# Nanobody design against a glycerol dehydratase reactivase subunit

The target was a glycerol dehydratase reactivase beta/small subunit family protein from Atopobiaceae.

Target sequence: MPVLNPVKPDICVKCSPNHSADVLRTILLGMEEEGIPFHLAEEAQIDAMALAWEASEESRLDVGVGVDDKNVVLGFAKLKADKPLFVVPVSAGNEKVRDLGANAARLVKRMPFKMRSLLKDEIIRGGDLR

Starting nanobody, numbered sequentially along the chain: QVQLQESGGGSVQAGGSLKLSCAASGRTFSLHGIGWFRQAPGQDREFVATINIFGSTDYADSVKGRFTISRDNAKNTGYLQMNSLKPEDTAVYYCAALNRSGDRGPGAYQYWGQGTQVTVSS

This is the structural model for those sequences.
């Protein structure tokens, strides 16, 4: 990027043509509440896993989110195996979908992920963030 | 790709009202924030109002309480209701769109309409 571009590094969010607008808004609200900027694009790709990887590679923060009609996926370009960090079904509900958005921002800030449950045995990847 | 076309401009007496529309083409309107900017001759383009994809709004101090921004995603259209108009509101009004976190700066907006003239006479 030229040094003349005023746009700050941000999380890249990519969505399929058949995404739910409400789901997308919920994810983005989670990011906004954590204070990390984002940009978004609709893509021809319909697979949220692929979208998340592509988004993480595009993001100058190495953090991407992919969204299709069934899943929301958090990707991190620094993972060696090209694996999603988290996959959340849209059917899991707004709280978990919003937490994925917040966790994308928390990955950027190197903060602990939000837990989907208060139960001790639902630990996503506590303490293993880089 | 988003294309934007403003309408609703015209001449009005001070104290009057106008409603501007911003018609967008493209499937991705609901993914874009909408901003309104204005430019009087010899002046820099000035932020007027923005509405994000969540419906949250922000206004320049000079128009707060008089202008209302809104959007209708089903119609791919943004609106600017302008009440209690003053001669200093005279300008070309531009609709703009961005696909990122909101911003008051015109440099953050990727797509722009051609502008519509608003003239407020004493």
């Amino acid at each position: 990027m030229p040094v003349l571009n005023p746009v700050k590094p941000d999380i890249c969010v990519k969505c399929s043509p058949n995404h739910s607008a409400d789901v997308l808004r919920t994810i983005l609200l989670g990011m906004e509440e954590e204070g990390i900027p984002f940009h978004l694009a609709e893509e021809a790709q319909i697979d949220a896993m692929a979208l998340a990887w592509e988004a993480s590679e595009e993001s100058r923060l190495d953090v991407g989110v992919g969204v299709d009609d069934k899943n929301v996926v958090l990707g991190f370009a620094k993972l060696k195996a090209d694996k999603p960090l988290f996959v959340v079904p849209v059917s899991a509900g707004n709280e978990k979908v919003r937490d994925l958005g917040a966790n994308a921002a928390r990955l950027v800030k190197r903060m602990p992920f939000k837990m989907r449950s208060l139960l001790k045995d639902e630990i996503i990847r506590g303490g293993d963030l880089r | 790709q988003v294309q934007l076309q403003e309408s609703g401009g015209g001449s009005v007496q001070a104290g009057g009202s106008l409603k501007l529309s911003c018609a967008a083409s493209g499937r991705t309107f609901s993914l874009h924030g909408i901003g309104w900017f204005r430019q009087a001759p010899g002046q820099d383009r000035e932020f007027v109002a923005t509405i994000n994809i969540f419906g949250s709004t922000d206004y320049a101090d000079s128009v707060k309480g008089r202008f209302t921004i809104s959007r209708d995603n089903a119609k791919n259209t943004g609106y600017l209701q302008m009440n209690s108009l003053k001669p200093e509101d005279t300008a070309v009004y531009y609709c703009a769109a961005l696909n990122r976190s909101g911003d008051r700066g015109p440099g953050a907006y990727q797509y722009w309409g051609q502008g519509t003239q608003v003239t407020v006479s004493s």

All structures and binding effects described here came from computational prediction, and none was measured.

## Trial 1: G105Y

The CDR3 replacement G105Y was expected to enhance affinity over the starting nanobody. Glycine had made no lasting contact, whereas tyrosine lay against P6 and V7 in a target loop. An aromatic ring offers a broad surface for such small nonpolar side chains, which probably explained the gain, although the pose also shifted and binder L31 lost touch with target L40. This design became the baseline.

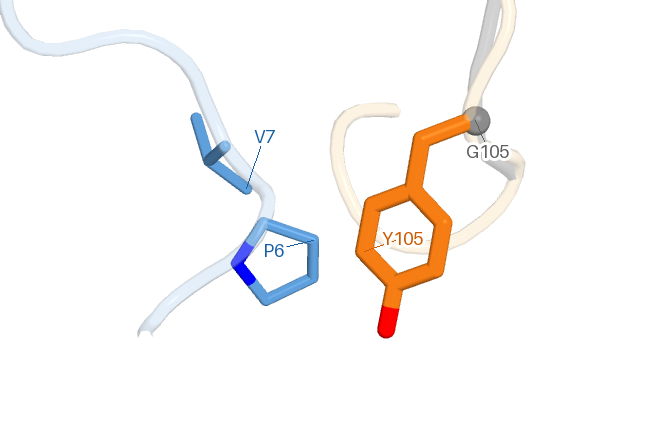
G105Y beside target P6 and V7, with the old binder overlaid on the new pose, the old residue in gray, the new side chain in orange and target residues in blue. The close-ups each come from a single predicted structure, whose polar contacts are dashed; the discussion ignores those that don't recur across predictions.

## Trial 2: S101D

S101D, also in CDR3, was expected to reduce affinity. Serine had rested against target P37 and formed two hydrogen bonds to the backbone of target F38, one through its own backbone. Aspartate held no persistent contact, and binder S30, N52 and R100 lost their links to target R25, E32 and V7, respectively.

Serine's small hydroxyl can donate a hydrogen bond in close quarters. A carboxylate is bulkier and normally only accepts them, so it probably fitted this strand edge poorly. The baseline kept S101.

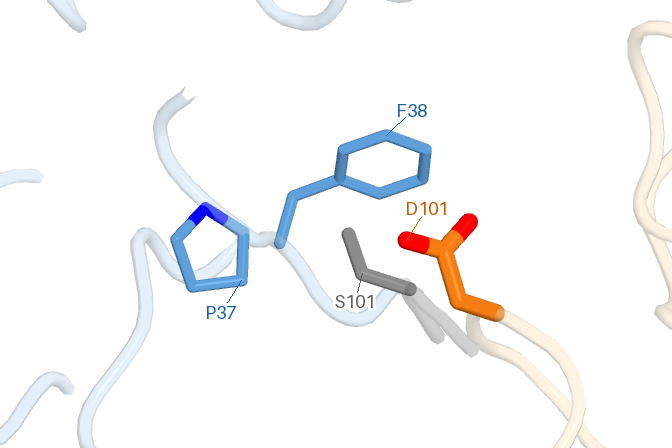
S101D with target P37 and F38.

## Trial 3: F54Y

A large reduction in affinity was expected from F54Y in CDR2. Phenylalanine had sat against R25, L28, L29 and E32 on a target helix, but the tyrosine variant could not be placed on the target with confidence. The added hydroxyl may have been too long or too polar for this leucine-lined patch, though without a reliable pose that remained a guess. The replacement was dropped.

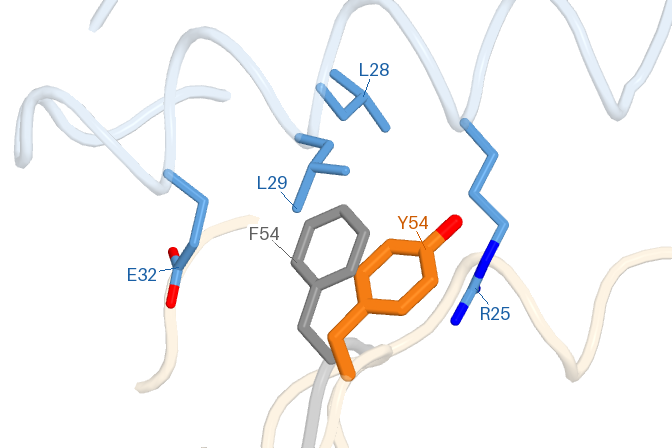
F54Y with target R25, L28, L29 and E32, the variant superimposed on the earlier design's pose.

## Trial 4: F54L

With F54L, affinity was expected to stay about the same. Leucine touched the same four helix residues and added a backbone hydrogen bond to target R25. Meanwhile, binder S30 lost its own backbone bond to R25, and binder Y105 came away from target V7. The patch apparently did not require an aromatic ring, provided the nonpolar side chain had a suitable shape. With no clear advantage for leucine, F54 stayed.

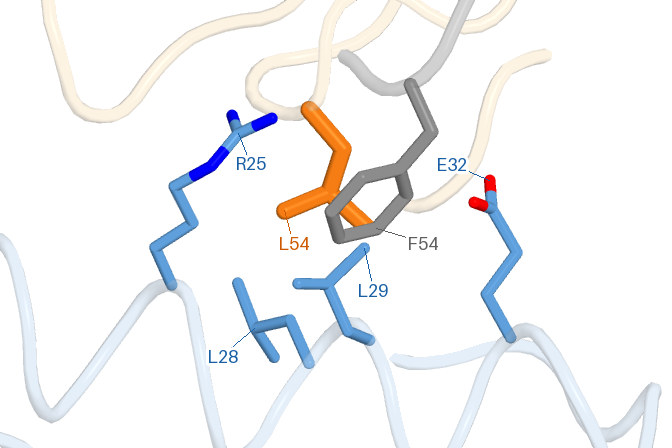
F54L with target R25, L28, L29 and E32.

## Trial 5: I53F

Next door in CDR2, I53F was expected to reduce affinity sharply. Both isoleucine and phenylalanine contacted target L28, so the ring found no additional partner. The pose shifted, giving binder R27 a hydrogen bond to the backbone of target P17. However, binder S30 and N52 lost their hydrogen bonds to target R25 and E32, and binder S101 left target P37. The ring's shape seemed to be accommodated only at the expense of other contacts, and the baseline retained I53.

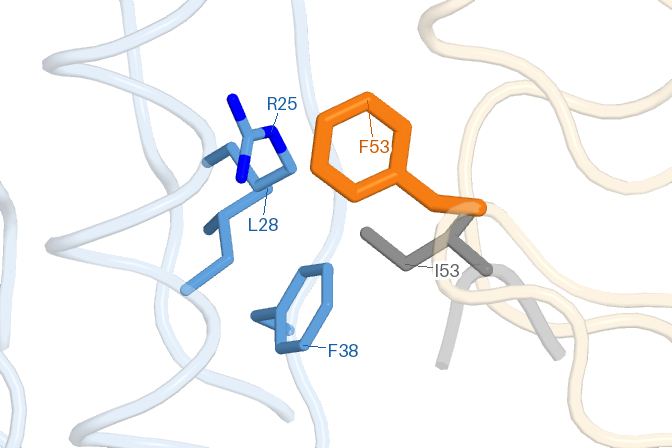
I53F with target R25, L28 and F38.

## Trial 6: L31W

In CDR1, L31W was expected to enhance affinity. Leucine had touched only target R25 in the baseline. Tryptophan reached A21, L24, R25 and L28 on the target helix, as well as L40 on the strand.

The large indole probably covered nonpolar surface that leucine could not span, including the hydrocarbon portion of the arginine side chain. That appeared to outweigh the loss of the backbone hydrogen bond from binder S30 to target R25. W31 joined Y105 in the baseline.

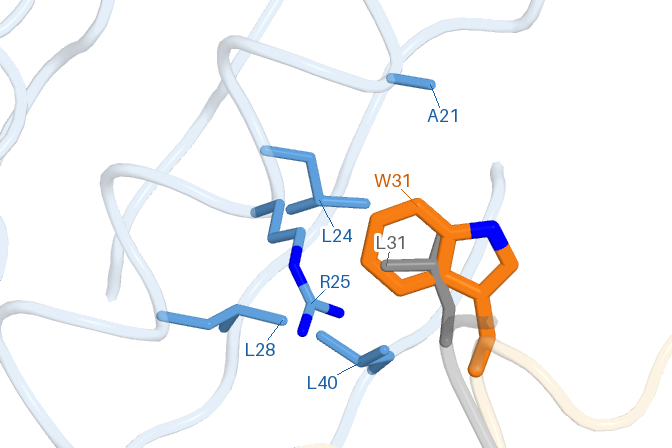
L31W with target A21, L24, R25, L28 and L40.

## Trial 7: S101T

The CDR3 replacement S101T was expected to reduce affinity greatly. Whereas serine had nestled against target P37 and bonded to the backbone of target F38, the threonine variant yielded no trustworthy pose. Threonine keeps the hydroxyl but adds a methyl group close to the main chain. Together with the aspartate result, this suggested that the site had little room for anything beyond serine, which was kept.

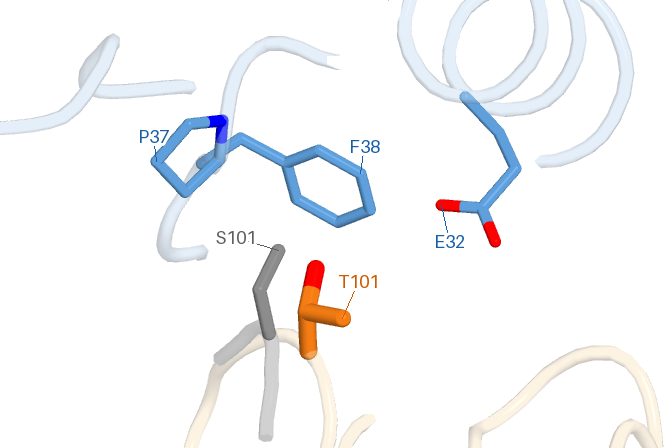
S101T with target E32, P37 and F38.

## Trial 8: I53L

For I53L in CDR2, the expected reduction in affinity was large. In this baseline, isoleucine only grazed target R25, L28 and F38, and leucine grazed just the first two. Farther away, binder D103 lost both its packing and its hydrogen bond with target K8, and binder A108 lost target V7.

Such faint local contacts hardly explained the size of the effect. Isoleucine branches nearer the backbone than leucine and may have helped hold CDR2 in a favorable shape. The baseline did not change.

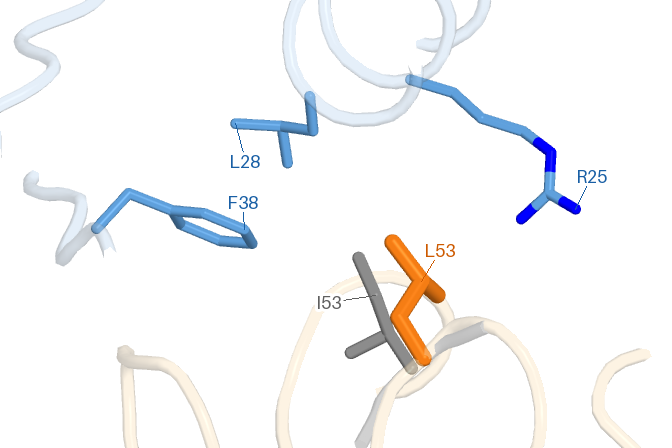
I53L with target R25, L28 and F38.

## Trial 9: L98T

L98T, at the start of CDR3, was expected to enhance affinity. Neither residue was in sustained contact with the target, so the contacts did not explain the result. Threonine is smaller, more polar and well suited to extended backbones, and it might have helped set up the following residues, which ran along the target strand. T98 was carried forward with W31 and Y105.

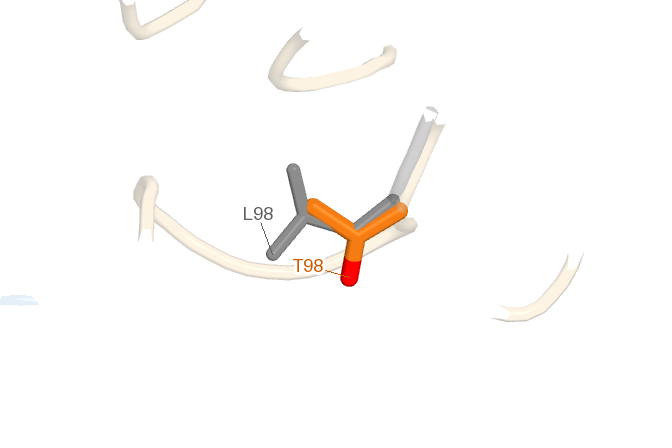
L98T, with no target residue near enough to be drawn.

## Trial 10: I53L

Tried on the baseline containing T98, I53L was again expected to reduce affinity, though less severely. Isoleucine now packed against target F38, while leucine merely brushed target L28. Binder R27 gained a salt bridge with target E42, and binder F29 picked up target C15 and L24, but binder W31 lost target A21, L24 and R25.

The new contacts apparently did not compensate for disturbing the tryptophan. As before, altering the shape at position 53 had effects well beyond its own neighbors, and I53 remained.

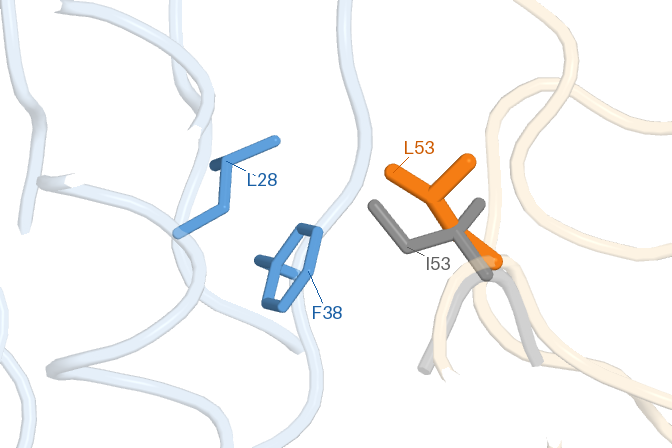
I53L with target L28 and F38.

## Trial 11: N52F

Affinity was expected to fall steeply with N52F in CDR2. Asparagine had hydrogen-bonded to target E32. Phenylalanine has no side-chain donor to offer a carboxylate, and it found no stable contact in exchange. A salt bridge appeared between binder R27 and target E42, while binder D103 lost its bond to the backbone of target K8. Removing a polar partner of E32 was the likeliest cause of the drop, and the replacement was discarded.

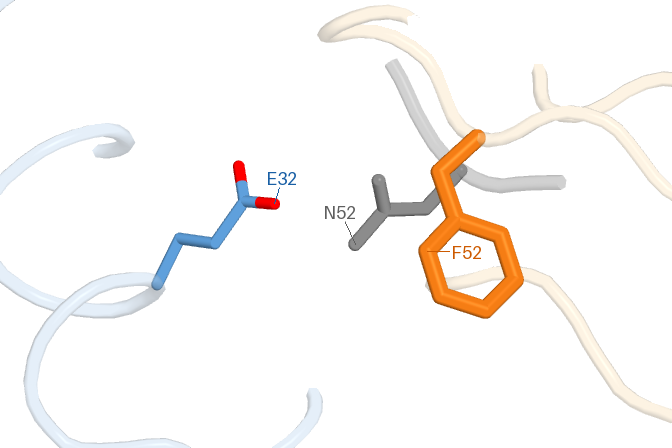
N52F with target E32.

## Trial 12: Y105L

Y105L in CDR3 was expected to reduce affinity substantially. Tyrosine had covered both P6 and V7 of the target, but leucine reached only P6. Hydrogen bonds from binder S56 to target E32 and from binder D103 to the target K8 backbone also disappeared. Since tyrosine outperformed both glycine and leucine, its reach and flat face probably mattered more than hydrophobicity alone. The baseline kept Y105.

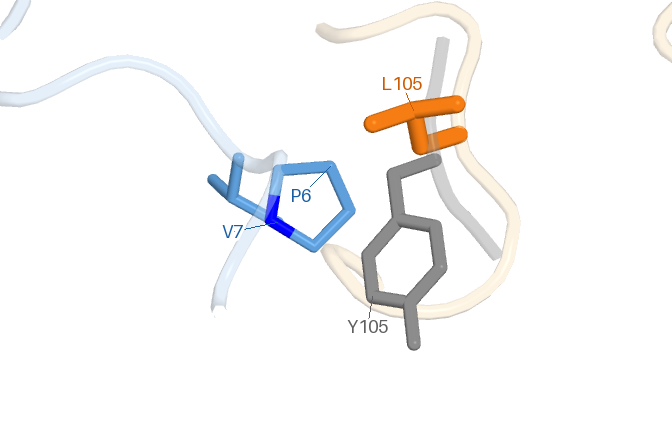
Y105L with target P6 and V7.

## Trial 13: N52D

The CDR2 replacement N52D was expected to bring a large reduction in affinity. Aspartate is nearly the same size as asparagine, but it put a negative charge beside target E32 where a hydrogen bond had been. Binder S56 also lost its bond to E32, and binder D103 and A108 lost links to target K8 and V7.

Charge repulsion probably contributed. Both this result and N52F pointed to a need for a hydrogen-bond donor here, and N52 was retained.

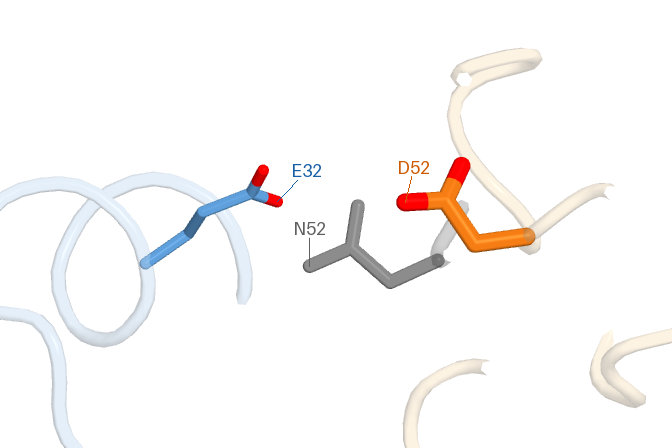
N52D with target E32.

## Trial 14: N99S

N99S in CDR3 was expected to reduce affinity markedly. Like asparagine, serine made two hydrogen bonds to the backbone of target L40, one from its own main chain, and it even added packing against that residue. The contacts therefore gave no explanation for the loss. The longer amide may have offered better bonding geometry or supported the loop internally. N99 stayed in the baseline.

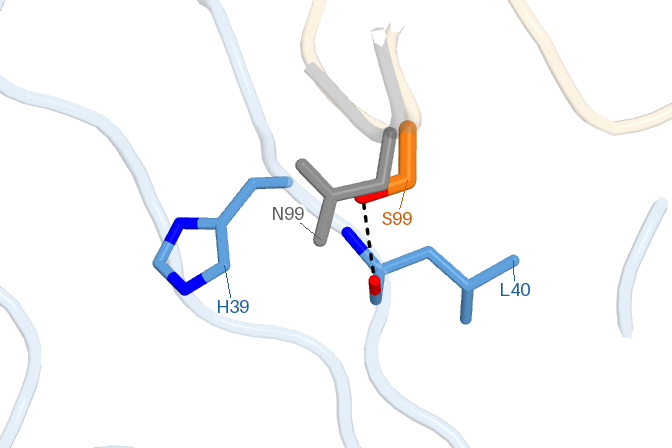
N99S with target H39 and L40.

## Trial 15: R100Y

Reduced affinity was expected for R100Y in CDR3. Arginine had lain against target V7 and H39, hydrogen-bonded to H39 and formed a salt bridge with target D10. Tyrosine touched all three residues but made neither polar interaction, and binder S56 lost its bond to target E32. Filling the space was apparently not enough at a site that also rewarded positive charge and hydrogen bonding, so R100 was kept.

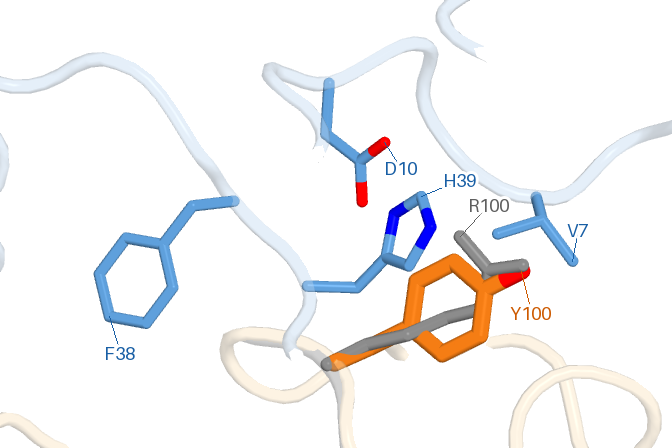
R100Y with target V7, D10, F38 and H39.

## Trial 16: F54I

F54I in CDR2 was expected to reduce affinity by a wide margin. Isoleucine preserved the contacts with target R25, L28, L29 and E32 and added a backbone hydrogen bond to R25. It missed target F38, which phenylalanine reached in this baseline, and binder W31 lost target R25 and L28.

Leucine had been tolerated, albeit on an earlier baseline, so smaller size alone was an unlikely explanation. Branching close to the backbone may have disturbed the joint packing of positions 54 and 31 on the helix. The baseline kept F54.

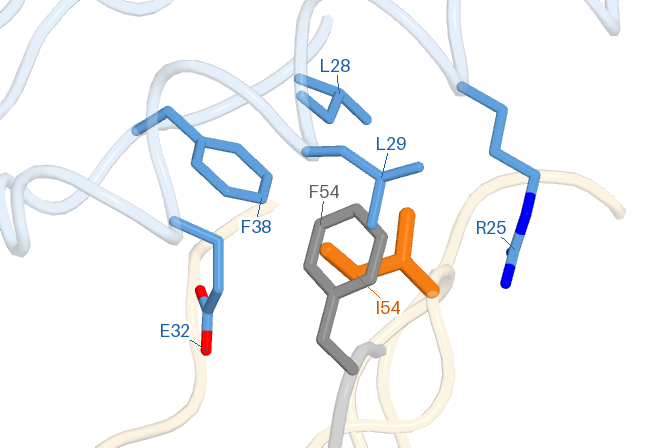
F54I with target R25, L28, L29, E32 and F38.

## The best design and what the target favored

The best design combined G105Y, L31W and L98T. It was expected to have much higher affinity than the starting nanobody, and its interface was predicted with confidence.

Final sequence: QVQLQESGGGSVQAGGSLKLSCAASGRTFSWHGIGWFRQAPGQDREFVATINIFGSTDYADSVKGRFTISRDNAKNTGYLQMNSLKPEDTAVYYCAATNRSGDRYPGAYQYWGQGTQVTVSS

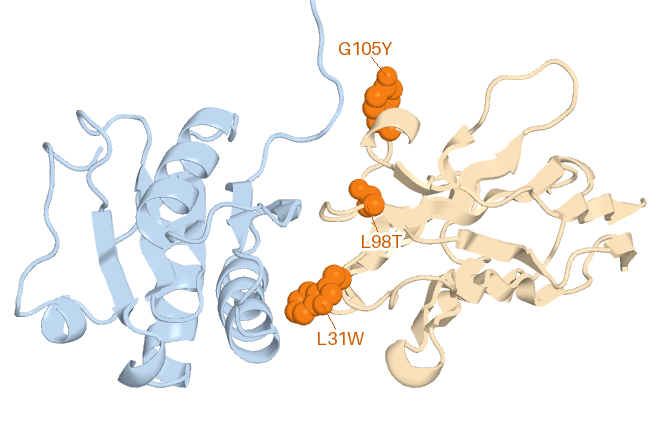
The final complex, with the target in pale blue, the binder in pale orange and side chains that differ from the start as orange spheres.

On the target helix, the predictions favored large nonpolar side chains of particular shapes. Binder W31 spanned target A21 through L28 and reached L40, while binder F54 covered R25 through E32 and reached F38. Leucine was tolerated at 54, but tyrosine and isoleucine were disfavored. At 53, isoleucine was preferred to leucine and phenylalanine. Target E32 was best met by neutral hydrogen-bond donors, supplied by binder N52 and S56, with an acid or a nonpolar ring at 52 to be avoided.

Along the target strand, the predictions favored binder N99 and S101, which bonded to the backbone of L40 and F38. Even modest replacements, serine at 99 and threonine or aspartate at 101, fared poorly. Between them, positively charged R100 suited target D10 and H39 better than tyrosine did.

At the target's N-terminal loop, the predictions favored a broad aromatic side chain at binder position 105, covering P6 and V7, over glycine or leucine. Binder G102 and D103 also held target K8, and binder A108 touched V7, though these positions were never varied. Away from direct contact, threonine was favored over leucine at binder position 98, for reasons the interface did not reveal.